# Side-chain swaps in a nanobody designed against phosphoglycerate mutase

## The starting interface

The starting design is a nanobody modelled against a Flavobacterium phosphoglycerate mutase, or possibly one domain of it.

Target sequence: MKQIYLIFSLFLITSLYSQEATTTIYLIRHAEKADNSKDPELSAAGTTRAQKWAKYFKAKPIDYFFVTQYQITALTAWPIAEAQDKHLFETYDPTLPLMGLANKYRGKTLLITGHSNTIPAAINELLGSEVYTDIPETEFGNLYIITITGAKISHTRIKP

Starting nanobody: EVQLQASGGGFVQPGGSLRLSCAASGSTEHFLAWGWFRQAPGKEREFVSAIFNGSDGFSYYADSVKGRFTISRDNSKNTVYLQMNSLRAEDTATYYCAPTIGDEDYPGEEYWGQGTQVTVSS

In silico complex, binder last:
């Protein structure tokens, strides 16, 4: 009977340790721009892509939305957020480490909408190695998925 | 610190119009976009419309008000306006103005203040 109590105690302890929070970070480049102005809007193709993102994320709840100072990042994310009845975004500094956001929002699911160079650079900084290259200027639709659980970091890139 | 003050509500018949104002006391440099939310009694607060602060004034709307409501801004008065046309009973709510895209240094801060009541009598 003492071994049964020890097994139950060990099970309870392992259950508590297995409850480490997982932080999920989705990263996307803003969709196609209408022009080369300083703060461009979405093109027609960009608007279509933003709606495609909204369909993709419909069953993937997002807790917080982060964008840059350029409206195109918010315009890309807006249909995603609206489909989930979310309407509050935050700006983020793309030069700061992703681990800072991950720690502040531990256990949450984040969507970062950023730029062709800063997204791969931020992920590489998090990983400590040069895994991803800058996104070519004509390439859109890449999704980067980062999960952080304790010290474990997983990463993948897909084109859904 | 910024304070946002909504005003211009009132009673109106269905099909009527109202113009709401949101005046900011202080700098809005910490917002990329700000605008309007509304809350009817017993319902959750919902997004109405917002406008970008530092761009061509791009604006966006909830589907329920698109084509009937128009958001605009006057930077010289540090004020955002909501022109509400073709009002319906379902538009009855307290209207609040707030940032929709804030600075990351002010996460979760709400600038709701007092709202302004809009009542569309049926």
């Amino acid at each position: 009977m003492k071994q049964i109590y020890l097994i139950f105690s060990l099970f309870l302890i392992t259950s508590l340790y297995s409850q480490e929070a997982t932080t999920t970070i989705y990263l996307i480049r803003h969709a196609e721009k209408a022009d080369n102005s300083k703060d461009p809007e979405l093109s027609a193709a960009g608007t279509t892509r933003a709606q495609k993102w909204a369909k993709y994320f419909k069953a993937k709840p997002i807790d917080y939305f982060f964008v840059t100072q350029y409206q195109i990042t918010a315009l890309t994310a807006w249909p995603i957020a609206e489909a989930q009845d979310k309407h509050l975004f935050e700006t983020y500094d793309p030069t700061l480490p992703l681990m800072g956001l991950a720690n502040k929002y531990r256990g949450k699911t984040l969507l970062i909408t950023g730029h062709s160079n800063t997204i791969p650079a931020a992920i590489n900084e998090l990983l400590g190695s040069e895994v991803y290259t800058d996104i070519p200027e004509t390439e859109f639709g890449n999704l980067y998925i980062i999960t952080i659980t304790g010290a474990k970091i997983s990463h993948t890139r897909i084109k859904p | 610190e910024v304070q946002l003050q909504a005003s211009g509500g009132g009673f109106v018949q269905p099909g009527g119009s109202l113009r709401l104002s949101c005046a900011a006391s202080g700098s809005t440099e910490h917002f990329l976009a700000w605008g309007w939310f509304r809350q009817a009694p017993g319902k959750e607060r919902e997004f109405v419309s917002a406008i970008f602060n530092g761009s061509d004034g791009f604006s966006y709307y909830a589907d329920s008000v698109k084509g009937r409501f128009t958001i605009s801004r006057d930077n010289s008065k540090n004020t955002v306006y909501l022109q509400m046309n073709s009002l319906r009973a379902e538009d009855t709510a307290t209207y609040y103005c707030a940032p929709t895209i804030g600075d990351e240094d002010y996460p979760g801060e709400e600038y709701w203040g007092q709202g302004t009541q809009v009542t569309v009598s049926s």

Numbering runs sequentially along each chain, without an antibody scheme. All structures and binding changes are computed predictions, not measurements.

The nanobody's CDR3 loop lies along a target strand, where binder Thr100 and Gly102 make backbone hydrogen bonds to the stretch from Phe89 to Thr91. In CDR2, Phe52 and Phe58 cover the target helix carrying Gln71, Ala74 and Leu75. Framework residues meet target Trp78, His87 and Leu88.

## CDR3 and the target strand

Step 1 combines T100A and E104T. Binder Thr100 bonds to the backbone of target Phe89, while Glu104 grazes target Glu90 and Lys104. The substitutions sharply reduce predicted affinity and are dropped. No reliable pose emerges to explain the loss.

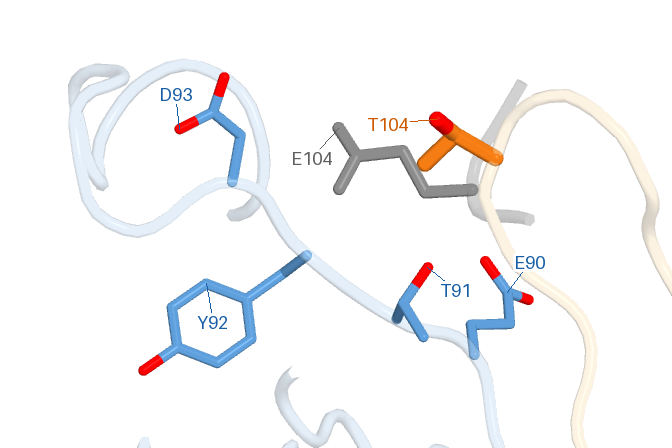
E104T beside target Glu90, Thr91 and Tyr92, with the old side chain gray, the new one orange and target residues blue. The close-ups each come from a single predicted structure, whose polar contacts are dashed; the text goes by what most predictions agree on, which may be fewer bonds.

Step 2 pairs G102R with E104P. Binder Gly102 bonds to target Phe89 and Thr91, whereas Glu104 makes only glancing contact. The effect on predicted binding is positive, and both swaps are kept. Arg102 preserves the backbone pairing, while Pro104 rests against target Glu90 and hydrogen-bonds through its backbone to target Lys104. Removing glycine and adding proline may each stiffen the loop.

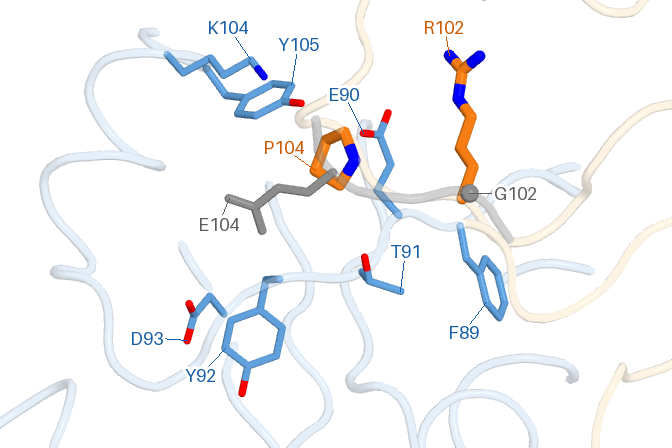
G102R and E104P with target Phe89, Glu90, Thr91 and Lys104.

Step 3 introduces F58L, I101F and R102Q. Binder Phe58 touches target Leu75, Ile101 touches target Phe89, and Arg102 pairs with the strand. Against the best design so far, predicted binding is much weaker, and the swaps are discarded. With no dependable pose, the cause remains open.

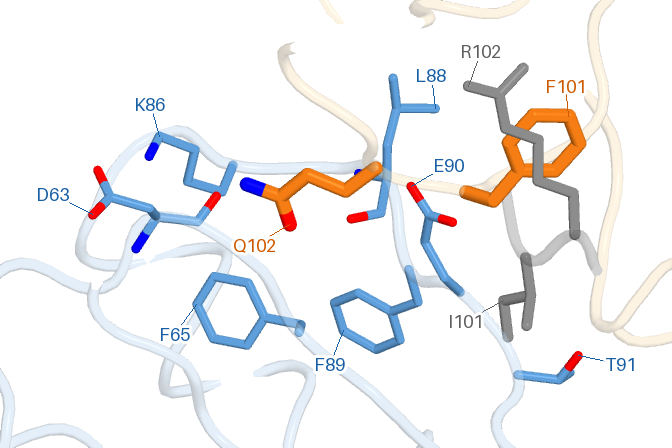
R102Q and I101F, overlaid on the earlier pose, near target Leu88, Phe89 and Glu90.

## CDR2 and CDR3 across the helix and strand

Step 4 makes F52T and P104K. Binder Phe52 lies against target Gln71 and Ala74, and Pro104 against target Glu90. The substitutions reduce predicted affinity and are not kept. Thr52 has no stable contact, while the binder's new Lys104 meets target Thr91, Tyr92 and Asp93. These contacts apparently fail to compensate for losing the aromatic ring or proline's rigidity.

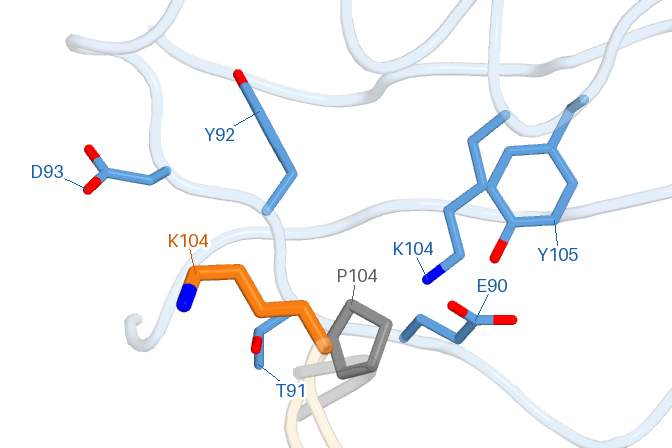
P104K with target Glu90, Thr91, Tyr92 and Asp93.

Step 5 combines F52A, D56E and T100S. Binder Phe52 covers the helix, Asp56 brushes target Asp39 and Gln71, and Thr100 pairs with the strand. The effect on predicted binding is roughly neutral, so the step 2 design stays. Ala52 and Glu56 make no lasting contact, and Ser100 retains the backbone bond. Binder Ala50 and Phe58 now reach target Trp78, which may offset the missing ring.

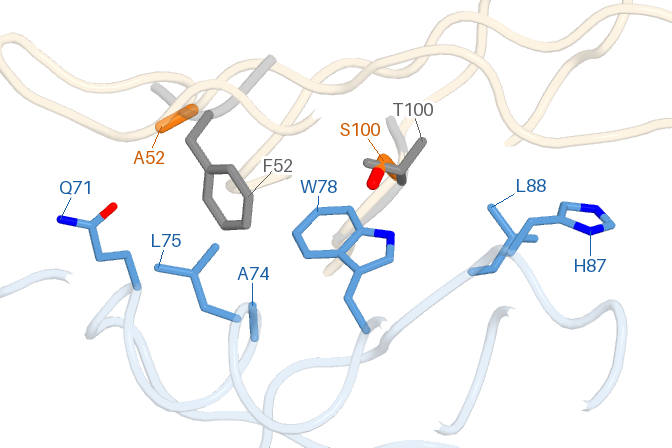
T100S and F52A with target Gln71, Ala74, Leu75 and Trp78.

Step 6 tries I101W and P104D, replacing binder residues that touch target Phe89 and Glu90, respectively. Relative to the best design so far, modelled binding is far weaker, and neither swap stays. The complex is too uncertain to interpret, although tryptophan may crowd the strand and aspartate may repel target Glu90.

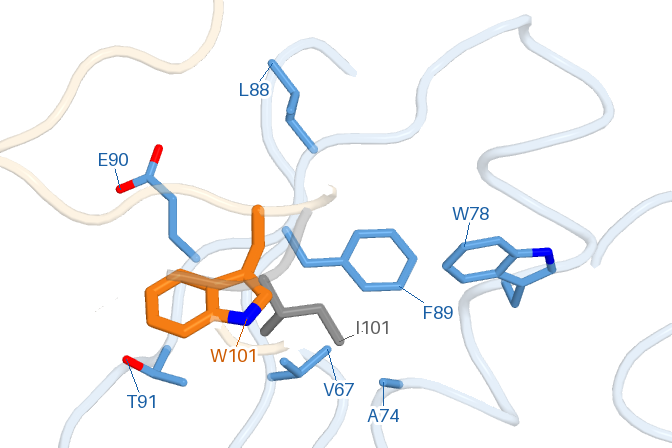
I101W among target Val67, Ala74, Trp78 and Phe89.

Step 7 replaces the same neighbours of target Phe89 and Glu90 through I101M and P104F. The substitutions greatly reduce predicted affinity and are set aside. No trustworthy pose results. Both new residues allow more movement than the old ones, so CDR3 may lose its shape.

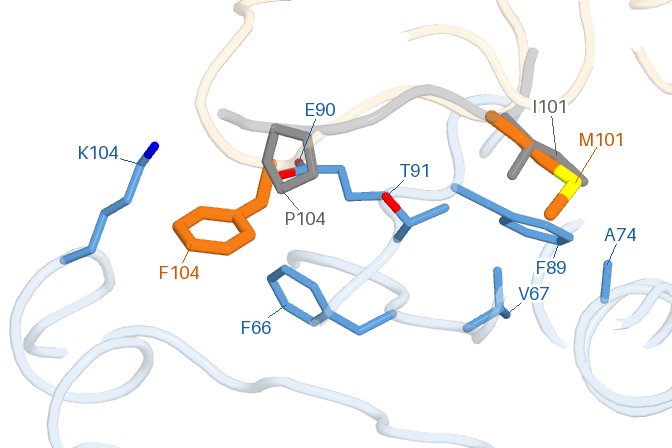
P104F and I101M with target Val67, Phe89, Glu90 and Lys104.

Step 8 joins G54Q to I101F. Binder Gly54 has no consistent partner, while Ile101 leans on target Phe89. The effect on computed binding is strongly negative, and the pair is rejected. The pose is again unresolved. A second loss with Phe101 casts suspicion on its bulk, though replacing glycine could also strain CDR2.

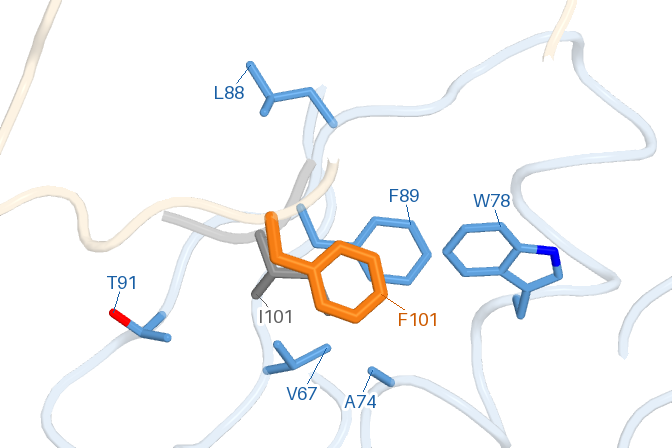
I101F among target Val67, Ala74, Trp78 and Phe89.

Step 9 makes F52L and T100V. Binder Phe52 contacts target Gln71 and Ala74, and Thr100 bonds to target Phe89. Compared with the best design so far, predicted binding is stronger, and both swaps carry forward. Leu52 meets target Leu75, while Val100 keeps the backbone bond and joins binder Ala50 against target Trp78. Valine replaces threonine's hydroxyl with a methyl, which plausibly suits that aromatic surface, but its contribution is not isolated.

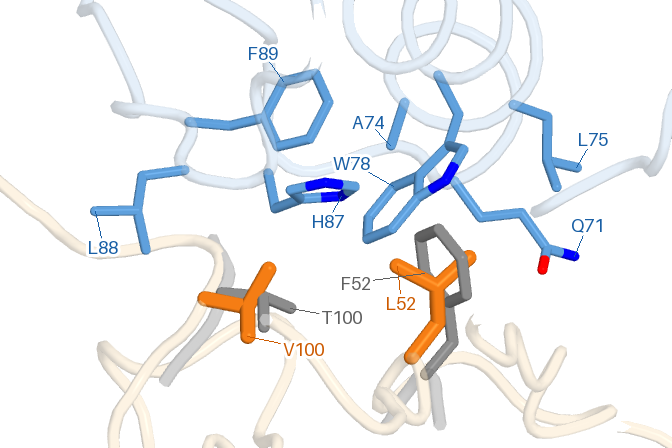
T100V and F52L with target Leu75, Trp78 and Phe89.

## CDR1 and the neighbouring loops

Step 10 introduces L32M and I101R. Binder Leu32 sits against target Gln69 and Thr91, and Ile101 against target Phe89. The substitutions severely reduce predicted affinity and are dropped. The nanobody cannot be placed reliably. One possible cause is arginine's charge in a largely nonpolar site.

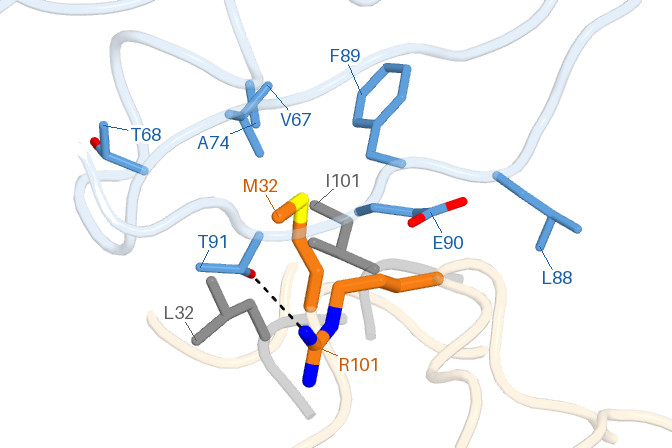
L32M and I101R with target Val67, Ala74, Phe89 and Thr91.

Step 11 pairs A50L with D103K. Binder Ala50 touches target Trp78, and Asp103 skims target Thr91. The effect on predicted binding is strongly negative, so neither is retained. Both new residues keep those contacts, but binder Val100 loses target Trp78 and Pro104 moves from target Glu90 to Thr91. Leucine may displace Val100, or the charge reversal may disturb CDR3.

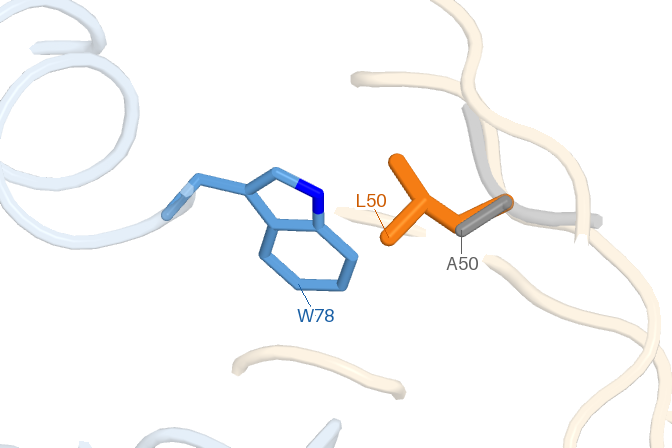
A50L beside target Trp78.

Step 12 tries S55T and I101V. Binder Ser55 has no regular contact, while Ile101 meets target Phe89. Against the best design so far, predicted binding is weaker, and the swaps are discarded. Thr55 stays free and Val101 still meets Phe89, so the contacts do not explain the decline. Valine may fill the space less completely.

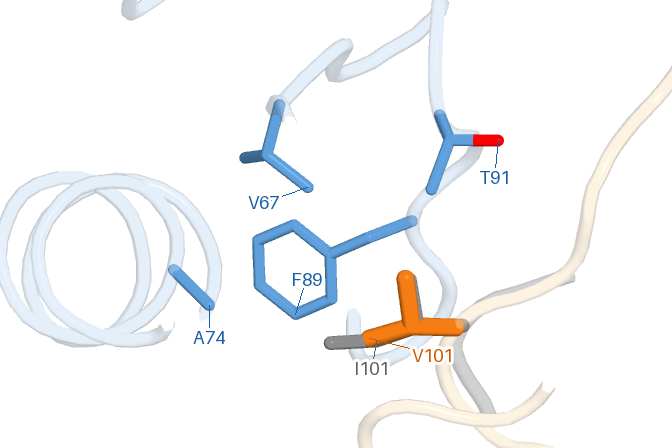
I101V with target Val67, Ala74, Phe89 and Thr91.

Step 13 combines L32V, D56A and R102K. Binder Leu32 touches target Gln69 and Thr91, Asp56 lies against the similarly charged target Glu41, and Arg102 at this stage forms a salt bridge with target Glu90. The substitutions sharply reduce predicted affinity and are rejected. Val32 loses target Thr91, and Lys102 keeps the strand pairing without the salt bridge. These losses may outweigh Ala56's new backbone bond to target Glu41.

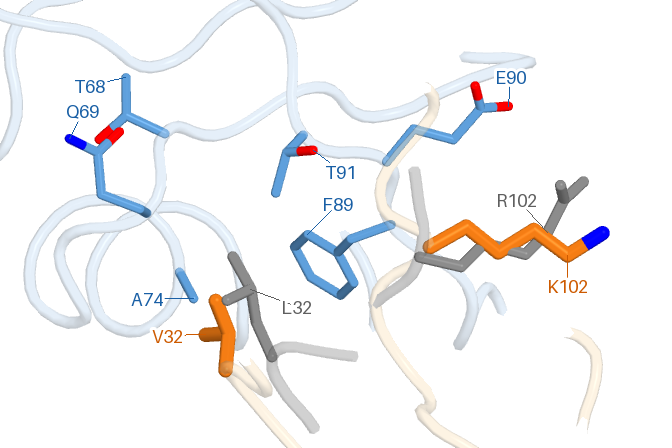
R102K and L32V with target Gln69, Glu90 and Thr91.

Step 14 makes L52H and I101L, at binder positions touching target Leu75 and Phe89, respectively. The effect on modelled binding is strongly negative, and both are dropped. His52 finds no stable partner, Leu101 spreads across target Phe89, Glu90 and Thr91, and the nanobody shifts, losing contacts with target Gln69 and His87. Histidine's polarity or leucine's different branching could be responsible.

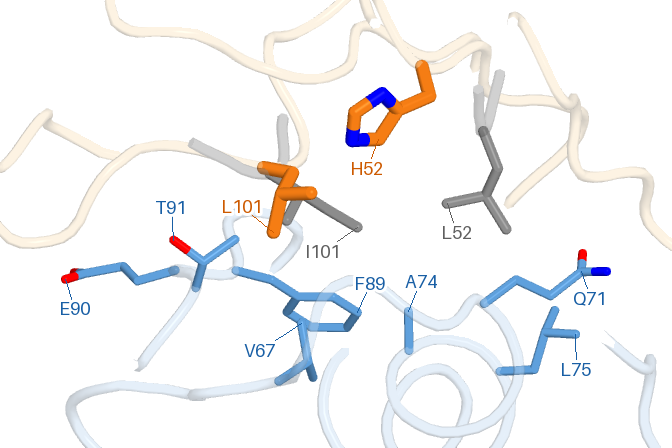
I101L and L52H with target Leu75, Phe89, Glu90 and Thr91.

Step 15 pairs L32M with I101L. Binder Leu32 contacts target Gln69 and Thr91, and Ile101 contacts target Phe89. Relative to the best design so far, predicted binding is much weaker, leaving the step 9 design in place. No credible pose forms. Leu101 is common to this loss and the previous one, suggesting that shape matters even at equal size.

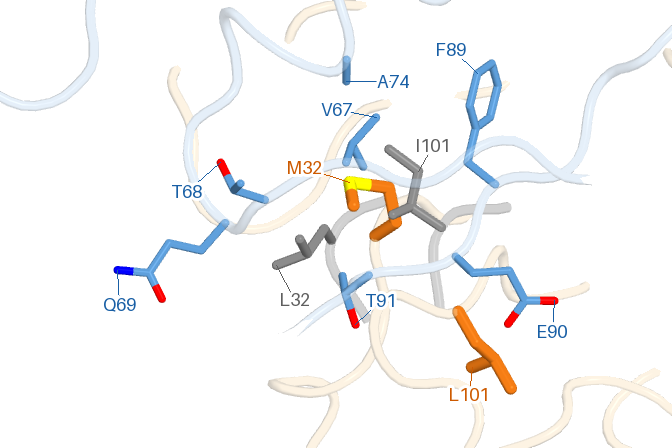
L32M and I101L, overlaid on the earlier pose, near target Gln69, Phe89 and Thr91.

## The helix face and the interface margins

Step 16 introduces L52F, D56S and F58V. Binder Leu52 touches target Leu75, Asp56 adjoins target Glu41, and Phe58 contacts both. The substitutions enhance predicted affinity and are kept. Phe52 spans target Gln71, Ala74, Leu75 and Trp78, Ser56 hydrogen-bonds to target Glu41, and Val58 preserves its predecessor's contacts. Serine probably relieves charge repulsion, while the smaller valine may leave room for the restored ring.

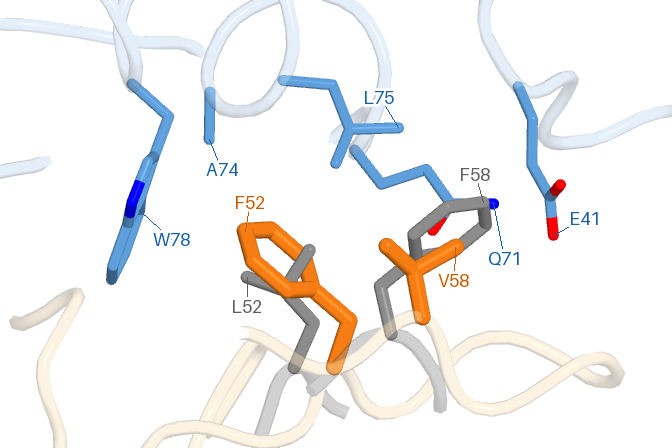
L52F and F58V with target Glu41, Gln71, Ala74, Leu75 and Trp78.

Step 17 makes F31L and D105G, at binder positions without persistent target contacts. The effect on predicted binding is positive, and both are retained. Neither new residue engages the target steadily, so the gain is probably indirect. Binder Asp103 gains a hydrogen bond to target Thr91 and Trp112 reaches target Leu88, while Ile101 leaves target Phe89.

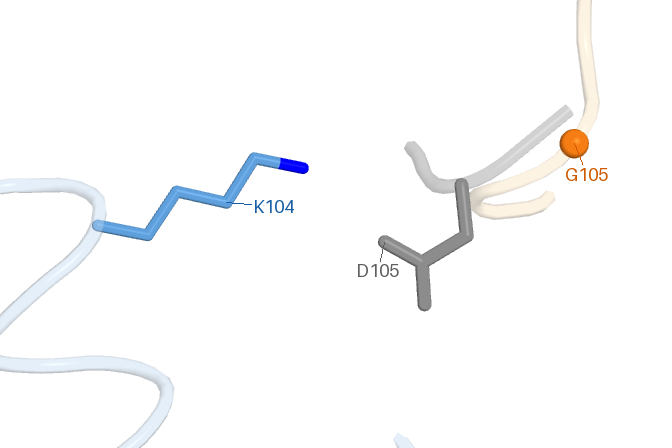
D105G with target Lys104.

## What the target wants from a binder

The best design overall comes from step 17 and is predicted to bind far better than the start. It carries F31L, D56S, F58V, T100V, G102R, E104P and D105G.

Final nanobody: EVQLQASGGGFVQPGGSLRLSCAASGSTEHLLAWGWFRQAPGKEREFVSAIFNGSSGVSYYADSVKGRFTISRDNSKNTVYLQMNSLRAEDTATYYCAPVIRDPGYPGEEYWGQGTQVTVSS

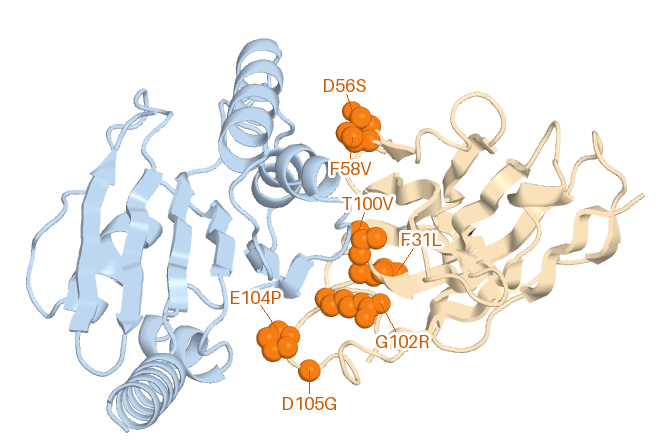
The final complex, with the target pale blue, the binder pale orange and side chains that differ from the start as orange spheres.

The predictions favor a CDR3 whose backbone pairs with target Phe89 and Thr91, with nonpolar valine at binder position 100, arginine at 102 and rigid proline at 104. Position 101 appears to need isoleucine's branched, nonpolar shape. It finishes against target Ala74, and every variant replacing it fares worse.

On the helix side, they favor small Ala50 against target Trp78, aromatic Phe52 together with compact Val58, and a neutral hydrogen-bond donor at binder position 56 facing target Glu41. Binder Leu32 covers target Gln69, and framework aromatics cover target Trp78, His87 and Leu88.

The predictions argue against bulk at binder position 50, polar residues at 52, lysine at 102 or 103, and replacement of Leu32, Ile101 or Pro104. Because every step changes several residues, each of these preferences is an inference from combinations.